Client: My target is bacterial tRNA-specific adenosine deaminase: MNKVKDDIYWMYKAIEQAHKAQEIGEIPVGAVLVVDNKIIAKGWNHSIIDNDPTAHAEIMALRKGGKHLQNYRLLDATLYITLEPCVMCAGAIVHSRVKRVVYGASDLKTGAAGSFIDILQHPGMNHKVEITSGVLGEECSQLLSQFFKMRRAEKKQLKKQKNSPVLVSTEQATKE

My starting design is a 68-residue minibinder: QSMRERRSEIRKLLLRMLEKLADDRSSPQFRALRRAYRFLLSNPDVSDEELERFAALIIAAEAAEAAQ

Predicted structure:
């Protein structure tokens, strides 16, 4: 018999999605949508590979969740995200009517669940989302910091190679 | 098997075990696996010896779970 899974279990599932993004050079953010103790949708960051500034892990998961439920209102769903949603994703989350958001790492620069600004809990929003923060926060934060550290090291190495035979730079945006 | 591939396999196995043990977070097995996972995240250049140690932790955790 399967036990009822808690937030840590589901956040590990979101971290699996973040590693998929990492494996193809995307910023390692992952998300899963859960209804009735089951994943109904998964998403990881696609912004670079798709040339799409809106292809965040949350957006990918919300779109797939809508298709799965045959409804753009994702009632009774909990969205697990490895990084605090930005303003864009916070708006999408409110529109989707998800019941609850659980996130790992805070995003001091762009986080819209309380860090930079609080969109999800703003009294003017027409849907209130329950928020739980910091679930596996250290792991989620380490994923991001290690990714940007590796990108900076790769950027430095590519500068050294530019002083030799022509190589195409695969430099990706490191500032968000 | 390359080092990169073996590192990826060990990472996936660590995550799988951490998921399985997520409702028993105080257990010695969970704590050891979580420390190993955090070490792997912070150290992209882990040695074969470290990877062997992580594999042994995974095997021990699997054996302990199977005995329940």
């Amino acid at each position: 018999m399967n036990k009822v899974k808690d937030d840590i279990y589901w956040m590990y599932k979101a971290i699996e999605q973040a590693h998929k993004a990492q494996e193809i050079g995307e910023i390692p953010v992952g998300a899963v949508l859960v209804v009735d103790n089951k994943i109904i949708a998964k998403g990881w960051n696609h912004s670079i590979i798709d040339n799409d500034p809106t292809a965040h892990a949350e957006i990918m998961a919300l779109r797939k969740g809508g298709k799965h439920l045959q409804n753009y209102r994702l009632l009774d769903a909990t969205l697990y995200i490895t990084l605090e949603p930005c303003v864009m994703c916070a708006g999408a989350i409110v529109h989707s009517r998800v019941k609850r958001v659980v996130y790992g790492a805070s995003d001091l620069k762009t986080g819209a669940a309380g860090s930079f600004i609080d969109i999800l809990q703003h009294p003017g929003m027409n849907h209130k989302v329950e928020i739980t923060s910091g679930v596996l926060g250290e792991e989620c934060s380490q994923l991001l910091s290690q990714f940007f550290k590796m990108r900076r090291a790769e950027k430095k190495q590519l500068k050294k190679q530019k002083n030799s035979p022509v190589l195409v730079s695969t430099e990706q945006a490191t500032k968000e | 098997q390359s080092m990169r591939e073996r590192r990826s396999e060990i990472r996936k196995l660590l995550l799988r075990m951490l998921e399985k043990l997520a409702d028993d977070r105080s257990s010695p097995q969970f704590r050891a696996l979580r420390r190993a996972y955090r070490f792997l995240l912070s150290n992209p250049d882990v040695s074969d010896e470290e990877l062997e140690r992580f594999a042994a932790l995974i095997i021990a955790a699997e054996a302990a779970e199977a005995a329940q």

How does it sit on the target?

Consultant: All structures and outcomes here are computed, so experiments might show something different. On the binder's first helix, L15, L18 and E19 gather around target Y12, while R11 and E19 form salt bridges with target E23 and K13. In the following loop, D23 and R25 pair with target K3 and D6. The second helix sets F30 against target Y12 and surrounds target E139 with R34, Y37, R38 and L41.

Client: Binder R11 rests on target H19 and pairs with E23, while L41 lies against target E139, Q142 and L143. Does R11->K/L41->H make the binder stickier?

Consultant: No, it is predicted to be far less sticky. No reliable bound arrangement emerges. Lysine keeps the charge but lacks arginine's flat tip, and histidine is more polar than leucine, so either could be responsible.

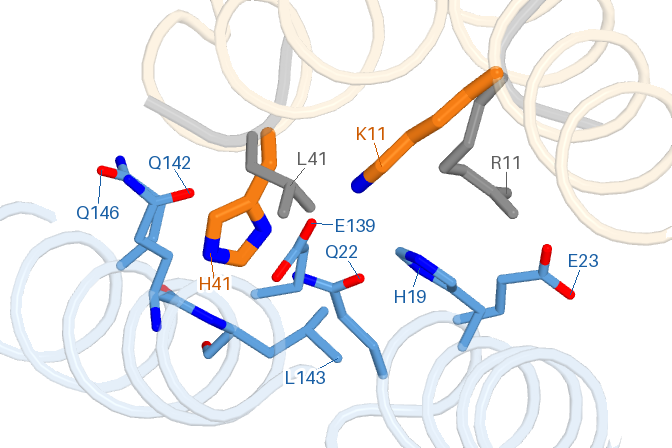
R11->K/L41->H is overlaid on the earlier pose near target H19, E23, Q142 and L143, with old side chains gray, new ones orange and target residues blue. Only one of the repeated predictions is pictured each time, with dashes for its possible hydrogen bonds; the description keeps to bonds found in a majority of the models.

Client: Binder Y37 hydrogen-bonds to target H19 and touches E139; binder R38 lies along target E138 and E139, pairing with the latter. Does Y37->H/R38->S weaken or strengthen binding?

Consultant: It greatly weakens predicted binding, and the mutant's placement is uncertain. Both side chains shrink, so they may no longer span the gap to their partners.

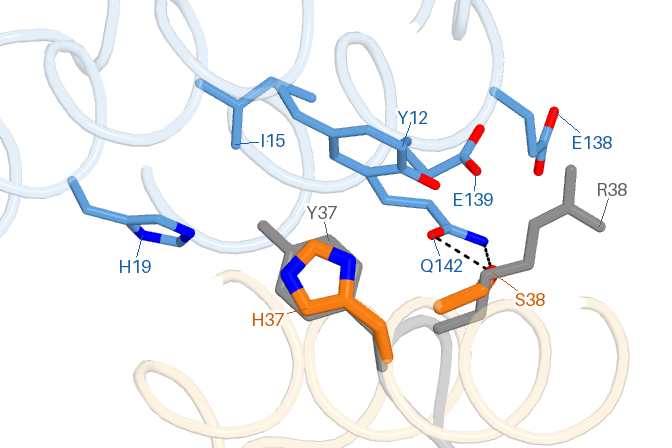
Y37->H/R38->S is shown with target H19, E138 and E139.

Client: At those same positions, does Y37->K/R38->W gain or lose affinity?

Consultant: It loses a great deal of predicted affinity, with no dependable binding geometry. Lysine might seem suited to the target's glutamates, but losing the tyrosine ring or accommodating tryptophan may outweigh that attraction.

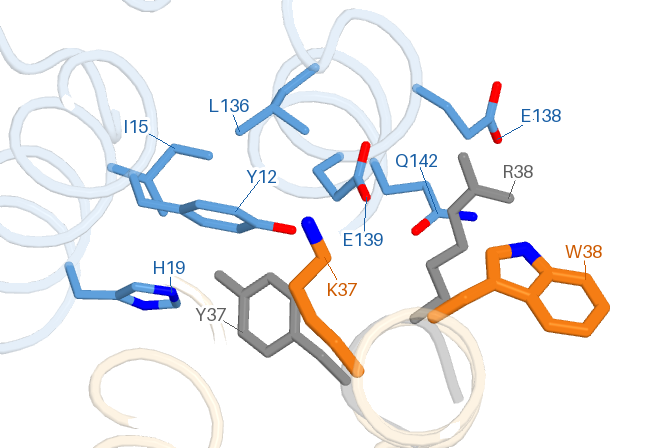
Y37->K/R38->W is overlaid on the earlier pose beside target H19, E138 and E139.

Client: Binder E19 touches target Y12 and pairs with K13, close to the like-charged E16. Would E19->H/R38->H/L41->F, which also alters two contacts with target E139, be preferred over the running best?

Consultant: No, the starting design is expected to bind far better. The mutant cannot be placed with confidence. Giving up charge pairs on both helices is a plausible cause, as is crowding by phenylalanine.

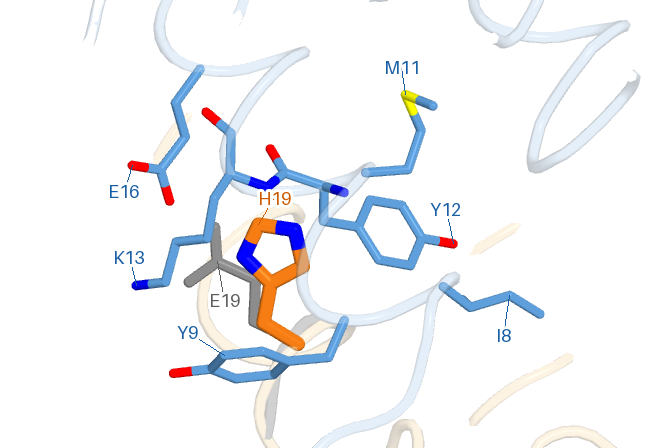
E19->H is superimposed on the earlier pose near target Y12, K13 and E16.

Client: Binder E19 and R34 pair with target K13 and E139, respectively. What's the binding verdict on E19->D/R34->E?

Consultant: Unfavorable: much weaker predicted binding, with no trustworthy pose. The charge reversal probably repels target E139, and the shorter aspartate may reach K13 less easily.

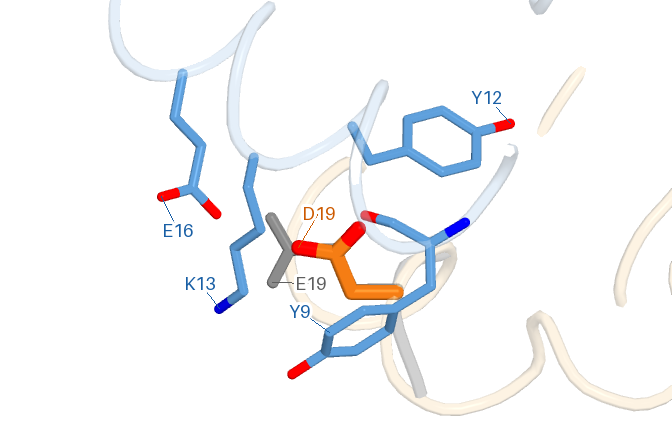
E19->D is overlaid on the earlier pose among target Y9, Y12, K13 and E16.

Client: Binder S8 only grazes target E23, and F30 leans on target Y12. Which binds more strongly, S8->T/F30->Y or the running best?

Consultant: The mutant appears stronger in the predictions and becomes the running best. Binder Y30 keeps the packing and adds a hydrogen bond to target Y12, while T8 makes no lasting contact. The added hydroxyl may help, though the two replacements cannot be judged separately.

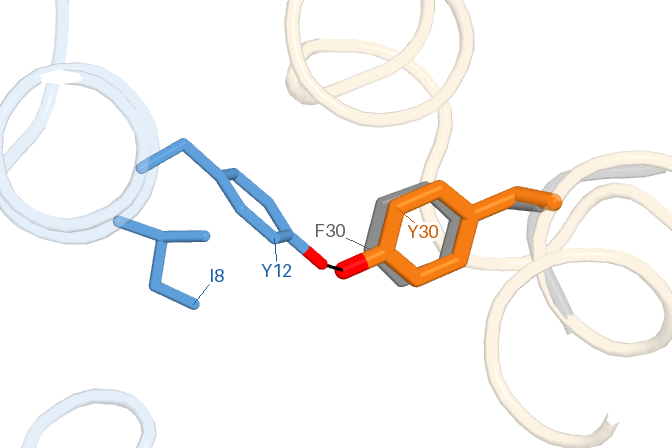
F30->Y is shown beside target I8 and Y12.

Client: Binder E19 now touches target Y12, K13 and E16, and the loop's R25 pairs with target D6 while resting on I8. Does E19->Y/R25->W make the binder stickier?

Consultant: No, it is modelled as far less sticky, and its position on the target is unresolved. Two large rings may fit poorly here, and neither can preserve the old salt bridges.

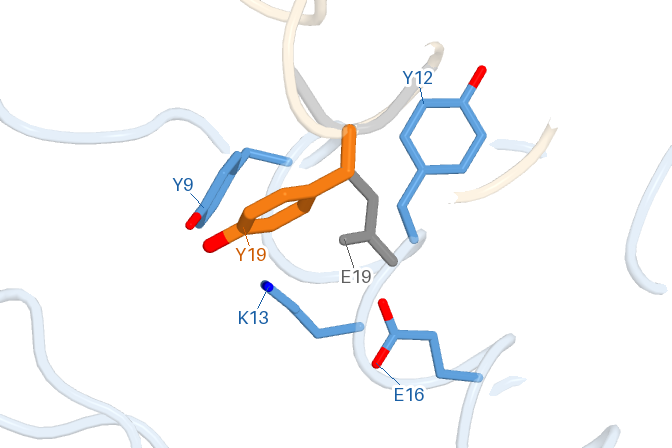
E19->Y is superimposed on the earlier pose near target Y9, Y12, K13 and E16.

Client: In the running best, R38 pairs with target E138 and E139, and L41 touches target E139 and Q142. Does R38->L/L41->I weaken or strengthen binding?

Consultant: It strengthens predicted binding, and both replacements carry forward. Binder L38 still lies against both glutamates, and I41 meets target Q142 and L143. Binder R34 picks up a salt bridge to target E138, although A22 loses touch with target Y9. Glutamate has a nonpolar stem, so leucine may cover the stems while R34 satisfies the charges.

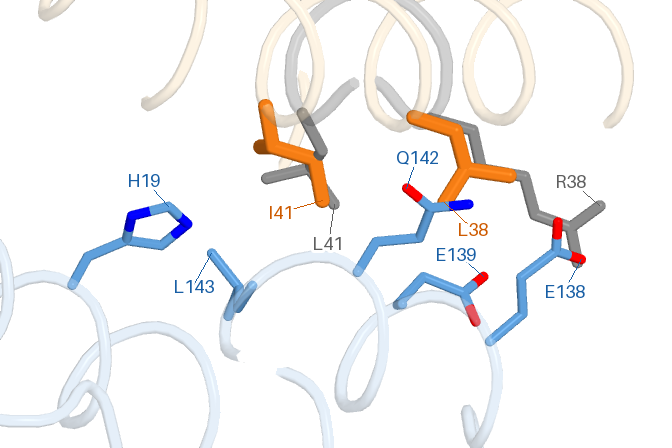
R38->L/L41->I is shown with target E138, E139, Q142 and L143.

Client: A55 and L57, on the binder's third helix, have no consistent target contact. Does A55->H/L57->T gain or lose affinity?

Consultant: Neither; predicted affinity is about the same, so the running best stays. The new side chains also make no regular contact, which probably explains the indifference.

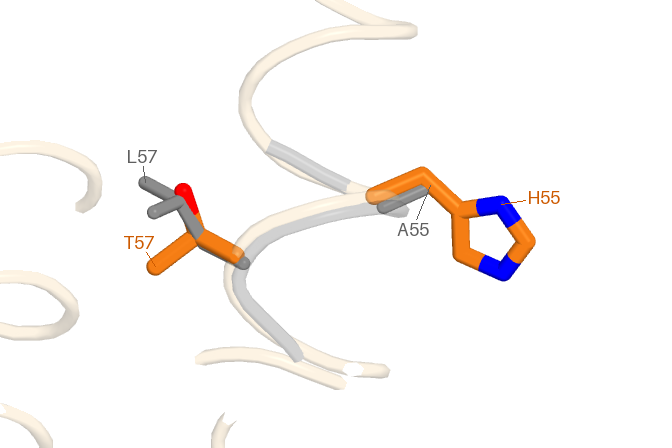
A55->H/L57->T is shown with no target residue near enough to draw.

Client: Binder L18 touches target Y12, E19 touches target Y9, Y12 and K13, and I41 meets target Q142 and L143. Would L18->F/E19->Q/I41->T be preferred?

Consultant: No, the running best is predicted to bind far better. The mutant has no convincing docked arrangement. Phenylalanine could crowd target Y12, glutamine gives up a charge pair, and threonine offers less nonpolar surface; any of these might contribute.

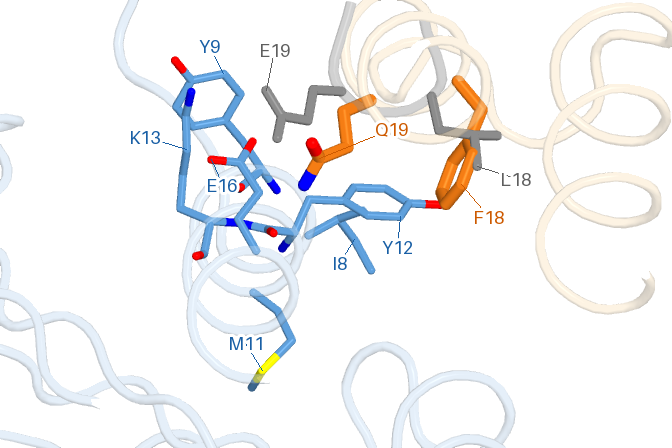
L18->F/E19->Q is overlaid on the earlier pose beside target Y9, Y12 and K13.

Client: Binder R25 still engages target D6 and I8, and L38 covers target E138 and E139. What's the verdict on R25->P/L38->R?

Consultant: Unfavorable: weaker computed binding. Binder P25 keeps target I8 but loses D6. The restored R38 pairs with target E139, while binder R34 loses its bridge to E138. Binder A22 and I41 regain target Y9 and E139, respectively, apparently without compensating. Proline may constrain the loop, or the two arginines may compete for one acidic patch.

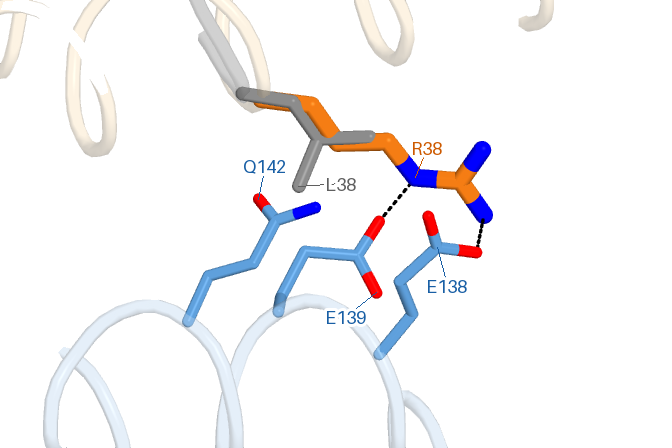
L38->R is shown with target E138, E139 and Q142.

Client: R25->T/Y30->F alters that same loop contact and removes the hydroxyl from binder Y30, which hydrogen-bonds to target Y12. How does it rank against the running best?

Consultant: The mutant is predicted to bind more strongly and takes over as the running best. Binder T25 rests on target I8, F30 on Y12, and A22 settles against I8 and Y9. Binder R34 gains packing on target E139 but loses its E138 bridge. A smaller loop residue may allow a closer fit, though nothing isolates either replacement.

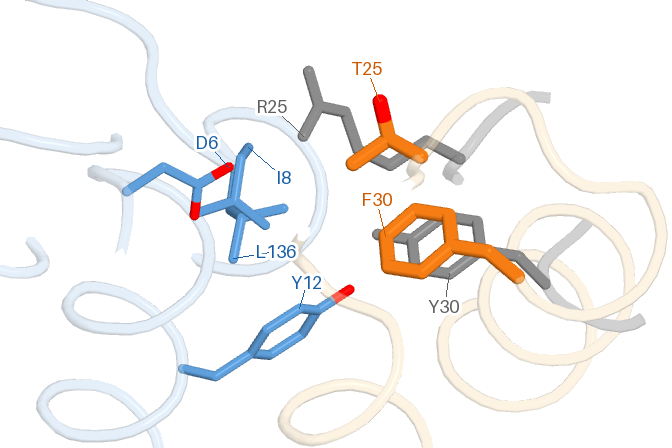
R25->T/Y30->F is shown near target D6, I8 and Y12.

Client: Binder E19 still pairs with target K13 near E16, D23 pairs with target K3, and F30 leans on target Y12. Does E19->I/D23->G/F30->Y make the binder stickier?

Consultant: Yes, it is predicted to be stickier, and all three carry forward. Binder I19 nestles among target Y9, Y12, K13 and E16, while G23 merely brushes target V4. Binder Y30 recovers its hydrogen bond to target Y12, and R34 its bridge to E138. Isoleucine plausibly supplies compact nonpolar packing while removing repulsion from E16. Histidine, tyrosine and glutamine also remove that charge, but they are more polar or bulkier, and their mutants carry other replacements too.

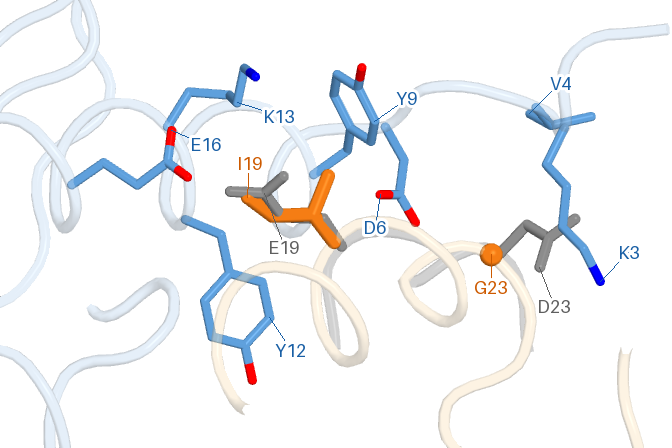
E19->I/D23->G is shown with target K3, V4, Y9, Y12, K13 and E16.

Client: Binder loop residues D45 and S47 make no sustained target contact. Does D45->N/S47->T weaken or strengthen binding?

Consultant: It sharply weakens predicted binding and leaves the pose uncertain. The contacts do not explain this. Aspartate and serine often stabilize turns and helix ends, so the binder's own shape may suffer.

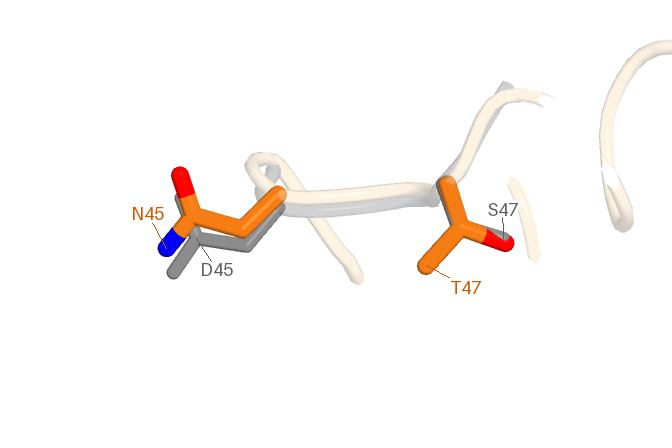
D45->N/S47->T is overlaid on the earlier pose, with no target residue close enough to draw.

Client: Binder R11 hydrogen-bonds to target H19 and pairs with E23; R34 bridges target E138 and E139, with L38 against both. Does R11->H/R34->N/L38->N gain or lose affinity?

Consultant: It loses heavily in predicted affinity. Binder H11 holds on to target H19, both asparagines hydrogen-bond to target E139, and S42 adds a backbone hydrogen bond with target Q146. But the salt bridges to E23, E138 and E139 vanish, suggesting that neutral hydrogen bonds substitute poorly for positive charge here.

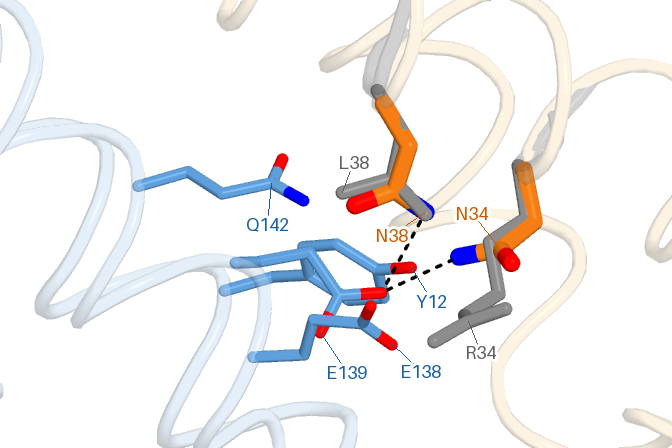
R34->N/L38->N is shown beside target E138, E139 and Q142.

Client: Which design is best overall?

Consultant: The one carrying S8->T/E19->I/D23->G/R25->T/F30->Y/R38->L/L41->I. It is predicted to bind far better than the start, with a confidently modelled interface. Its sequence is: QSMRERRTEIRKLLLRMLIKLAGDTSSPQYRALRRAYLFLISNPDVSDEELERFAALIIAAEAAEAAQ

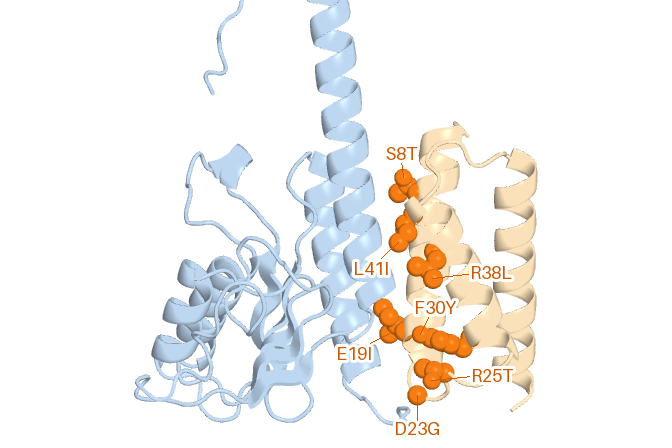
The whole final complex shows the target in pale blue and the binder in pale orange, with side chains that differ from the start as orange spheres.

Client: What does this target want from a binder?

Consultant: The predictions favor a nonpolar center flanked by positive charge, although every mutant combines replacements, so individual preferences are inferences. Binder L15, L18, I19 and A22 cover the target surface around I8, Y9 and Y12, with a small T25 alongside. An aromatic ring at binder position 30 completes that patch; both tyrosine and phenylalanine appear in improved mutants.

On the flanks, the predictions favor binder R11 facing target H19 and E23, R34 facing E138 and E139, and Y37 hydrogen-bonding to H19. Aliphatic side chains at binder positions 38 and 41 suit the target helix from E138 to L143. Binder S42 and E65 add polar links to target Q142 and K3.

They disfavor mutants that replace binder R11, R34 or Y37, put rings at positions 18, 19 or 41, or disturb the loop at D45 and S47. Not every salt bridge needs saving: those from binder positions 19, 23, 25 and 38 all disappear as predicted binding improves.